Sequence changes in a minibinder directed at a yippee-like protein

The starting design was a 79-residue minibinder that laid a short strand alongside a strand of its target, Protein yippee-like from Pentapetalae. All structures and outcomes described here were predicted by a model, and none was measured experimentally.

Target sequence: MASGDYPLYSCRNCRNPLAFYSDLISTSFKAKSGQAYMFSHVINVVLGKKEDRHMITGLYTIADIYCSNCGEELGWKYVMSYDIKQRYKEGNFIVEKLKILEEN

Starting binder sequence: QPPPFQFQIDIDDPDEFIEQLRRMREQVRNFDERAREALRRQLRNMLRFLRRMPGNDSKAQRIEDAVDEFYDQFFGDAQ

Binder residues F7, I9 and I11 formed backbone hydrogen bonds with target N44, V45 and L47. At one end of this pairing, binder Q6 rested against target F20 and I43. At the other, binder D10, D12 and D57 formed salt bridges with the target lysine pair K49 and K50. The binder's second helix lay alongside, with Q42 and N45 hydrogen-bonded to target N44 and N69, respectively, and F49 against target V46, Y66 and G71. Each round mutated the best design so far, called the parent sequence.

Round 1. The mutation was M to L at position 53, and one would expect this variant to bind the target more weakly than the parent sequence. The loop methionine had grazed target V46, whereas leucine made no lasting contact. The shorter, branched side chain may have been unable to reach this hydrophobic surface. The mutation was dropped.

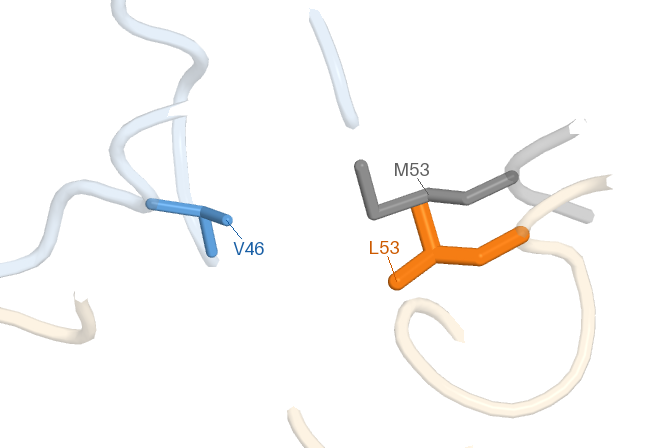
M to L at position 53 beside target V46, with the old side chain in gray, the new one in orange and the target in blue. The close-ups each come from a single predicted structure, whose polar contacts are dashed; the text goes by what most predictions agree on, which may be fewer bonds.

Round 2. Following D to Q at position 12, the binder was predicted to bind much more weakly. Glutamine in this loop still lay against target K49 and hydrogen-bonded to the K50 backbone, but the salt bridges to both lysines disappeared, as did the packing of binder I11 against target V46. Loss of the negative charge probably contributed, and D12 was retained.

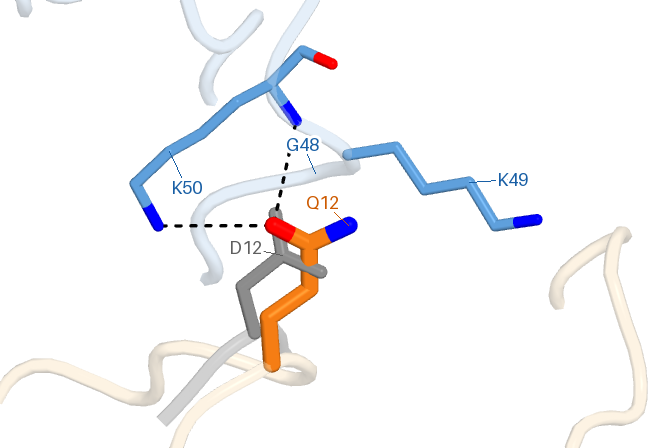
D to Q at position 12, with target G48, K49 and K50.

Round 3. With Q to K at position 8, predicted recognition of the target was far poorer than in the parent sequence. The strand glutamine had hydrogen-bonded to the backbone of target V42 and touched target L47 and F93. Lysine kept only the L47 contact, apparently adding a charge without replacing the lost interactions. It was not kept.

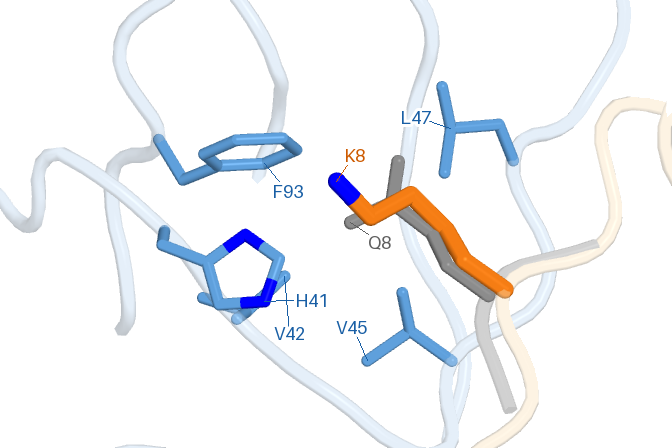
Q to K at position 8, with target H41, V42, V45, L47 and F93.

Round 4. The mutations were Q to L at position 1, F to Q at position 7 and Q to T at position 42, and the variant was expected to bind far more weakly. In the parent sequence, Q1 had brushed target Y6, the F7 backbone had paired with target N44 and V45, and Q42 had hydrogen-bonded to target N44. The variant could not be placed reliably on the target and was discarded, with no single mutation identifiable as the cause.

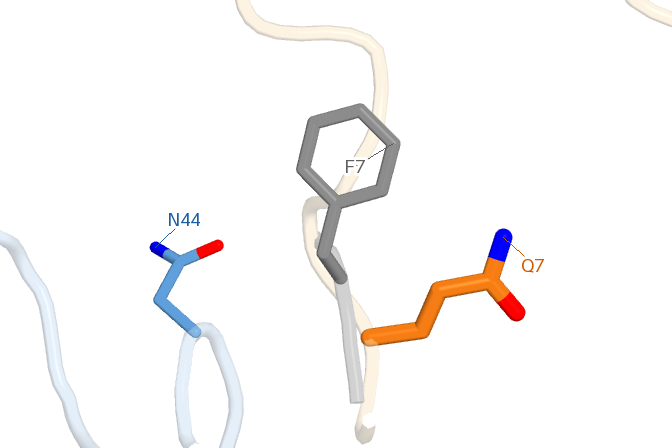
F to Q at position 7, with target N44.

Round 5. After I to L at position 11, the binder bound the target more strongly in the prediction. Leucine, just past the binder strand, preserved the packing against target V46 and the backbone pairing with L47. It gave up packing against target G48 and K49 but gained a backbone hydrogen bond to K49. Moving the side-chain branch away from the backbone may have let the loop settle more favorably. This variant became the parent sequence.

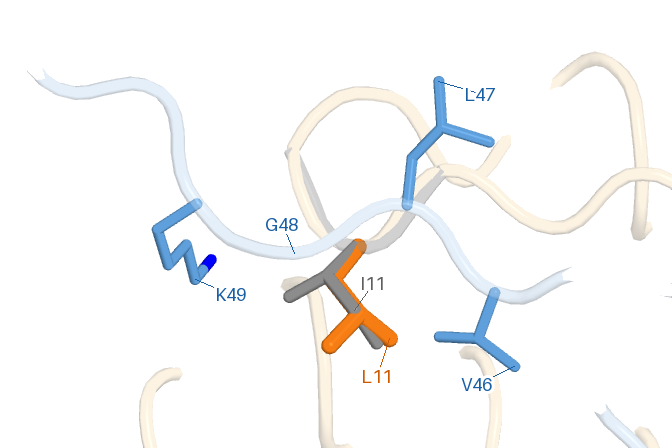
I to L at position 11, with target V46, L47, G48 and K49.

Round 6. In the variant with D to T at position 10, modelled recognition was far poorer. Both strand residues lay against target L47, but binder D12 lost its salt bridge to target K50, L11 its hydrogen bond to target K49, and Q6 its contact with target F20. Aspartate may have helped to position this segment beside the lysines, and it was retained.

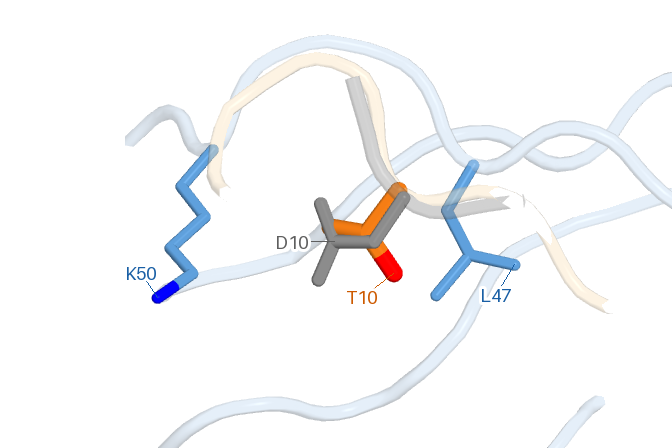
D to T at position 10, with target L47 and K50.

Round 7. The mutations were Q to R at position 6, Q to V at position 8 and F to L at position 49, and one would expect this variant to bind more tightly than the parent sequence. R6 kept the contacts with target F20 and I43, while V8 lost the hydrogen bond to target V42 and only skimmed the surface. On the second helix, L49 traded target V46 and Y66 for S68 and stayed against G71. Binder M53 now packed against target V46, and Q42 gained a hydrogen bond to target N16. The benefit could not be assigned to any one mutation, and all three were carried forward.

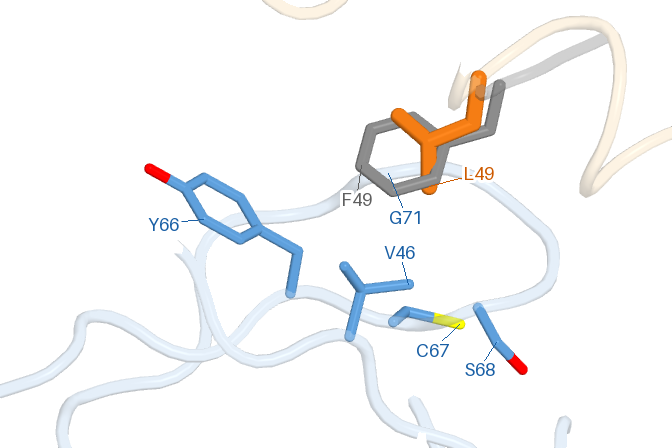
F to L at position 49, with target V46, Y66, C67, S68 and G71.

Round 8. Following D to L at position 10, computed binding was much weaker. Leucine still touched target L47 but could not form the salt bridge to target K50 that D10 made in this parent sequence. Binder D12 also lost its bridge to target K49. New packing by binder P2 and L11 apparently did not compensate for the lost charge pairing, and the mutation was rejected.

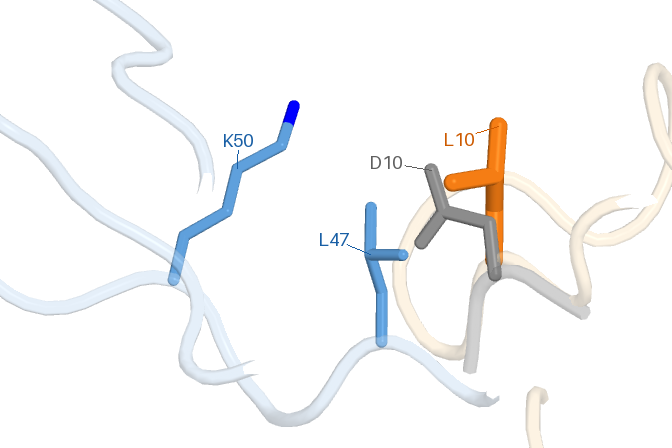
D to L at position 10, with target L47 and K50.

Round 9. With F to H at position 5, R to Q at position 6 and N to I at position 45, predicted recognition was far poorer. Previously, the F5 backbone had bonded to target N44, R6 had covered target F20 and I43, and N45 had hydrogen-bonded to target N69. An isoleucine side chain cannot form such a bond, but no dependable bound structure emerged to show what had mattered. The parent sequence was unchanged.

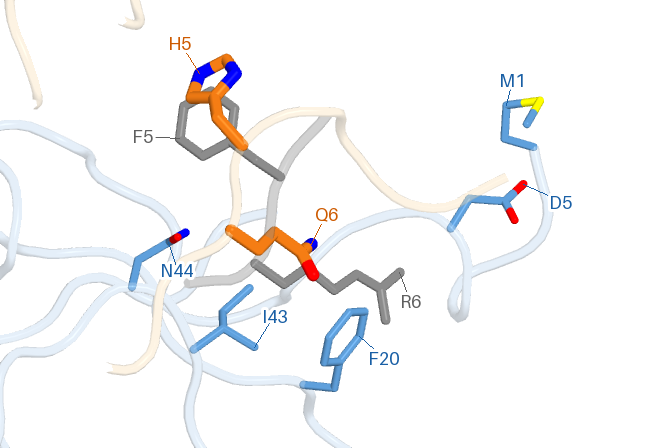
R to Q at position 6 and F to H at position 5, with target M1, D5, F20, I43 and N44.

Round 10. A variant combining F to W at position 5, F to Q at position 7 and L to M at position 11 was expected to bind far more weakly. The original residues had all made backbone hydrogen bonds along the target stretch from N44 to K49. The variant had no reliable placement and was dropped. It shared Q7 with round 4, which cast suspicion on that mutation without isolating it.

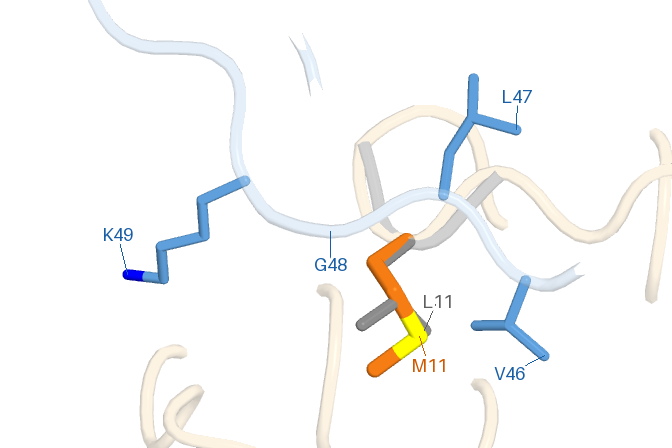
L to M at position 11, with target V46, L47, G48 and K49.

Round 11. Following P to Y at position 2, F to N at position 7 and I to Y at position 9, the binder was predicted to bind much more weakly. P2 had lacked a stable contact, but F7 and I9 had paired with the target strand, with I9 against target V46. A polar residue at 7 or a bulky ring at 9 might have disrupted that pairing, although the bound arrangement was too uncertain to tell. None was kept.

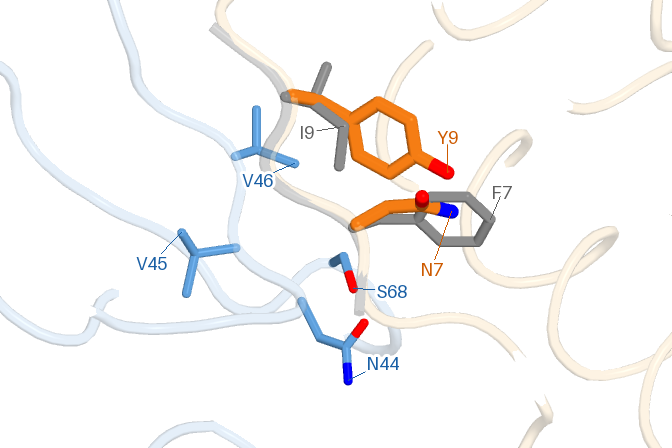
I to Y at position 9 and F to N at position 7, with target N44, V45, V46 and S68.

Round 12. With F to M at position 7 alone, modelled recognition was far poorer than in the parent sequence. The backbone hydrogen bonds to target N44 and V45 persisted, so the contacts did not explain the result. The aromatic ring may have supported the binder's own shape, and F7 was retained.

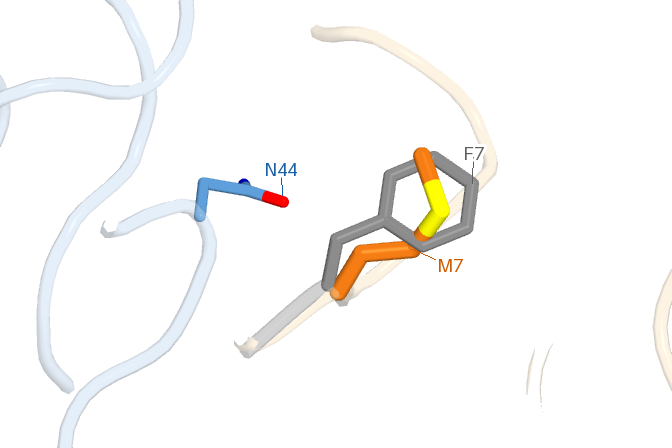
F to M at position 7, with target N44.

Round 13. The mutation was A to E at position 60, and one would expect this variant to bind about as tightly as the parent sequence. Alanine on the third helix had scarcely reached target K49, whereas glutamate lay against it and formed a salt bridge. Binder D12 and D57 already paired with that lysine, so another acid may have added little. It was not carried forward.

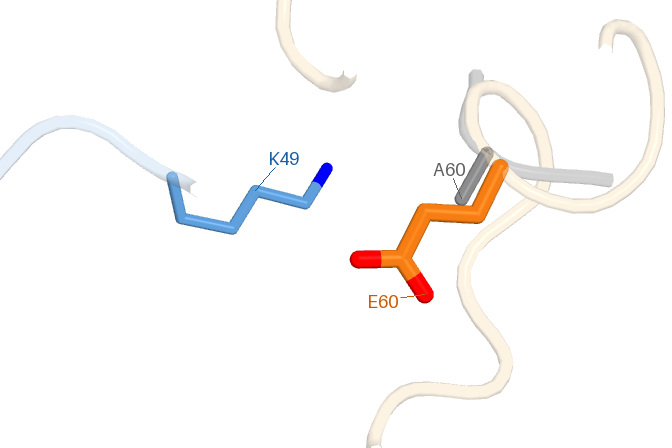
A to E at position 60, with target K49.

Round 14. After R to L at position 41, Q to E at position 42 and D to E at position 57, computed binding was weaker. Position 41 remained in marginal contact with target N69. E42 kept its contacts with target S68 and N69 but lost the hydrogen bond to N16. Despite conserving the loop's charge, E57 no longer bridged to target K49, and binder D12 also lost that lysine. Either region could have accounted for the decline, and the set was dropped.

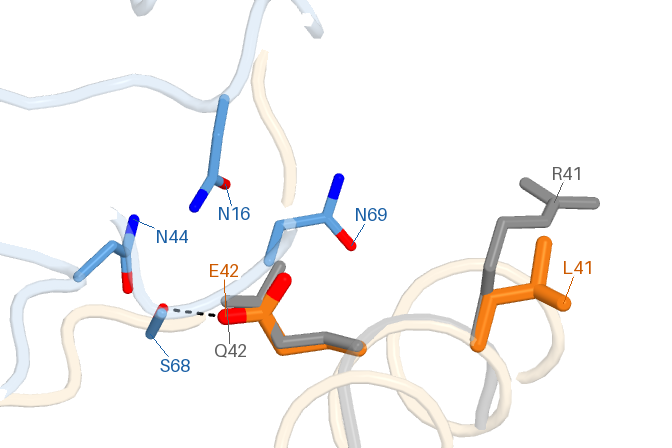
Q to E at position 42 and R to L at position 41, with target N16, N44, S68 and N69.

Round 15. In the variant with R to L at position 6, D to E at position 12 and D to S at position 57, predicted recognition was far poorer. L6 touched target I43 but not F20, and binder Q42 lost its bond to target N16. E12 still bridged to target K50, but neither E12 nor S57 did so to K49. Leaving that lysine without these partners plausibly contributed, and the parent sequence stood.

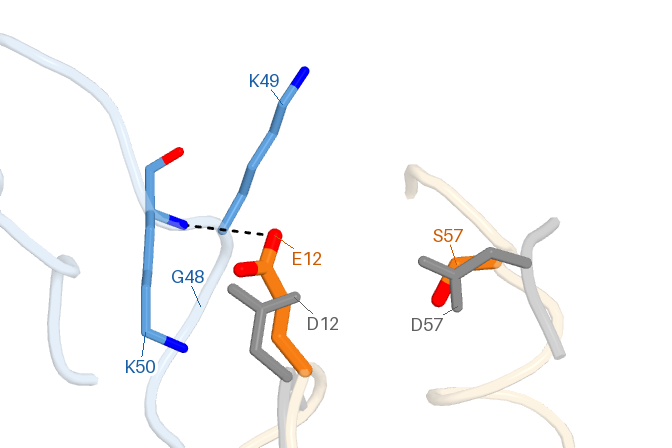
D to E at position 12 and D to S at position 57, with target G48, K49 and K50.

Round 16. The variant with P to I at position 4 was expected to bind more tightly than the parent sequence. Proline in the N-terminal loop had made no persistent contact, whereas isoleucine nestled against target M1, D5, P17 and F20. The branched hydrophobic side chain appeared to extend the interface onto a largely nonpolar patch. This variant became the parent sequence.

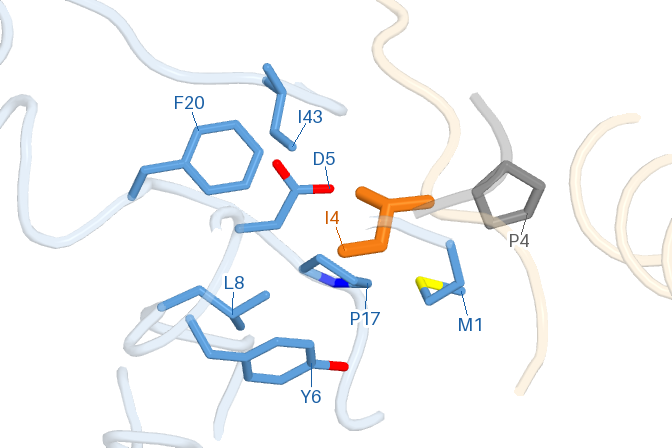
P to I at position 4, with target M1, D5, Y6, L8, P17, F20 and I43.

Round 17. Following P to D at position 3, L to N at position 49 and R to Y at position 52, the binder was predicted to bind more weakly. D3 only grazed target A2. N49 exchanged packing against target S68 and G71 for contact with C70 and a hydrogen bond to the N69 backbone, while Y52 lost arginine's bond to the target C70 backbone. Binder D10 regained a bridge to target K50, but I4 lost target F20. The losses seemed to outweigh the gains, and the set was rejected.

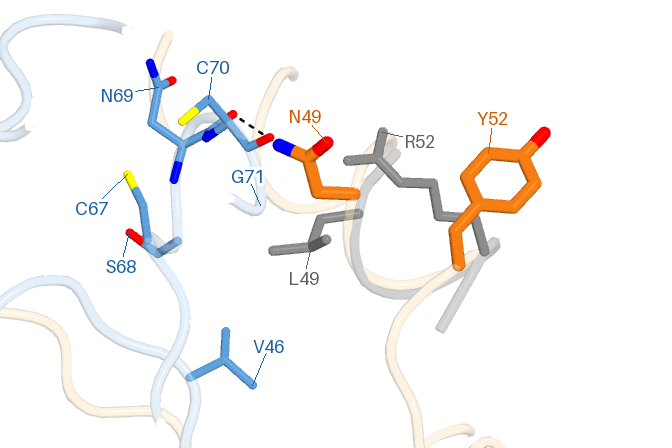
L to N at position 49 and R to Y at position 52, with target V46 and C67 through G71.

Round 18. With D to L at position 12, modelled recognition was poorer. Leucine stayed against target K49 but lost the salt bridge to it and the hydrogen bond to the K50 backbone. Binder L11 and D57 also lost their bonds to target K49, suggesting that D12 helped to organize its neighbours around that lysine. D12 was retained.

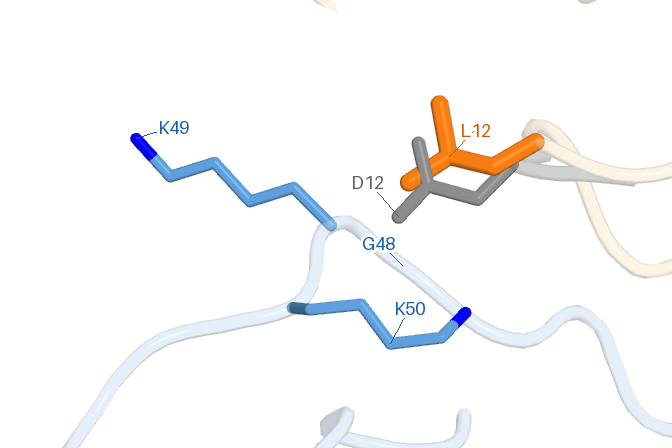
D to L at position 12, with target G48, K49 and K50.

Round 19. The mutations were R to Y at position 6, R to F at position 52 and D to G at position 57, and one would expect this variant to bind far more weakly. Y6 still covered target F20 and I43 but lacked arginine's salt bridge to target D5. F52 lost the bond to target C70, and G57 the bridge to target K49. Binder L11 and D12 also lost their bonds to that lysine, and I4 left target F20. These scattered losses could not be separated, and the variant was discarded.

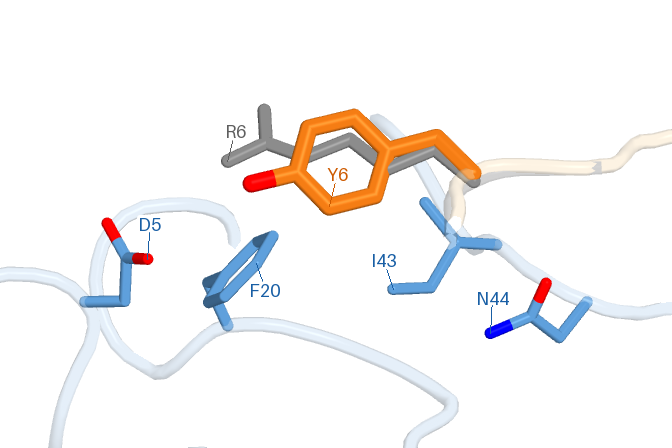
R to Y at position 6, with target D5, F20, I43 and N44.

The best design came from round 16. It carried P to I at position 4, Q to R at position 6, Q to V at position 8, I to L at position 11 and F to L at position 49. Its interface was modelled with confidence, and it was predicted to bind far better than the starting design.

Final binder sequence: QPPIFRFVIDLDDPDEFIEQLRRMREQVRNFDERAREALRRQLRNMLRLLRRMPGNDSKAQRIEDAVDEFYDQFFGDAQ

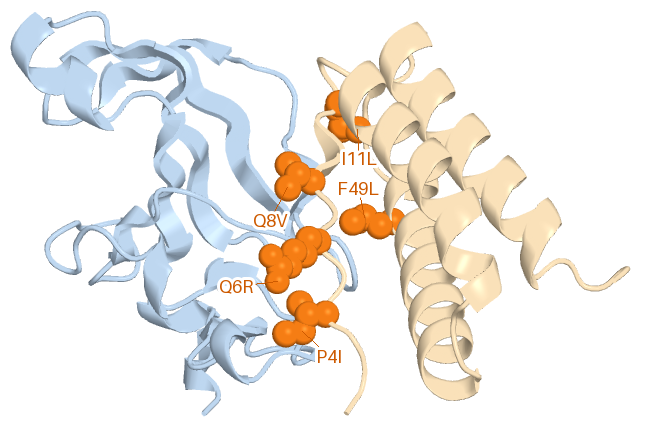
The final complex, with the target in pale blue, the binder in pale orange and side chains that differ from the start as orange spheres.

Overall, the predictions favored a binder whose backbone paired with target N44 to L47, with phenylalanine at position 7, isoleucine at 9 and leucine at 11. Beside target K49 and K50, they favored aspartates at binder positions 10, 12 and 57, while an extra acid at 60 brought no clear benefit. At the other end, they favored hydrophobic isoleucine at position 4 against target P17 and F20. Binder R6 combined packing with a salt bridge to target D5, and the second helix supplied nonpolar L49 and hydrogen-bonding Q42, N45 and R52. These last five positions, like 9 and 57, were changed only in combinations, so their individual requirements were less certain. The predictions disfavored replacing F7, even with methionine, removing the charge at 10 or 12, placing lysine at 8 and, in the starting design, shortening M53 to leucine.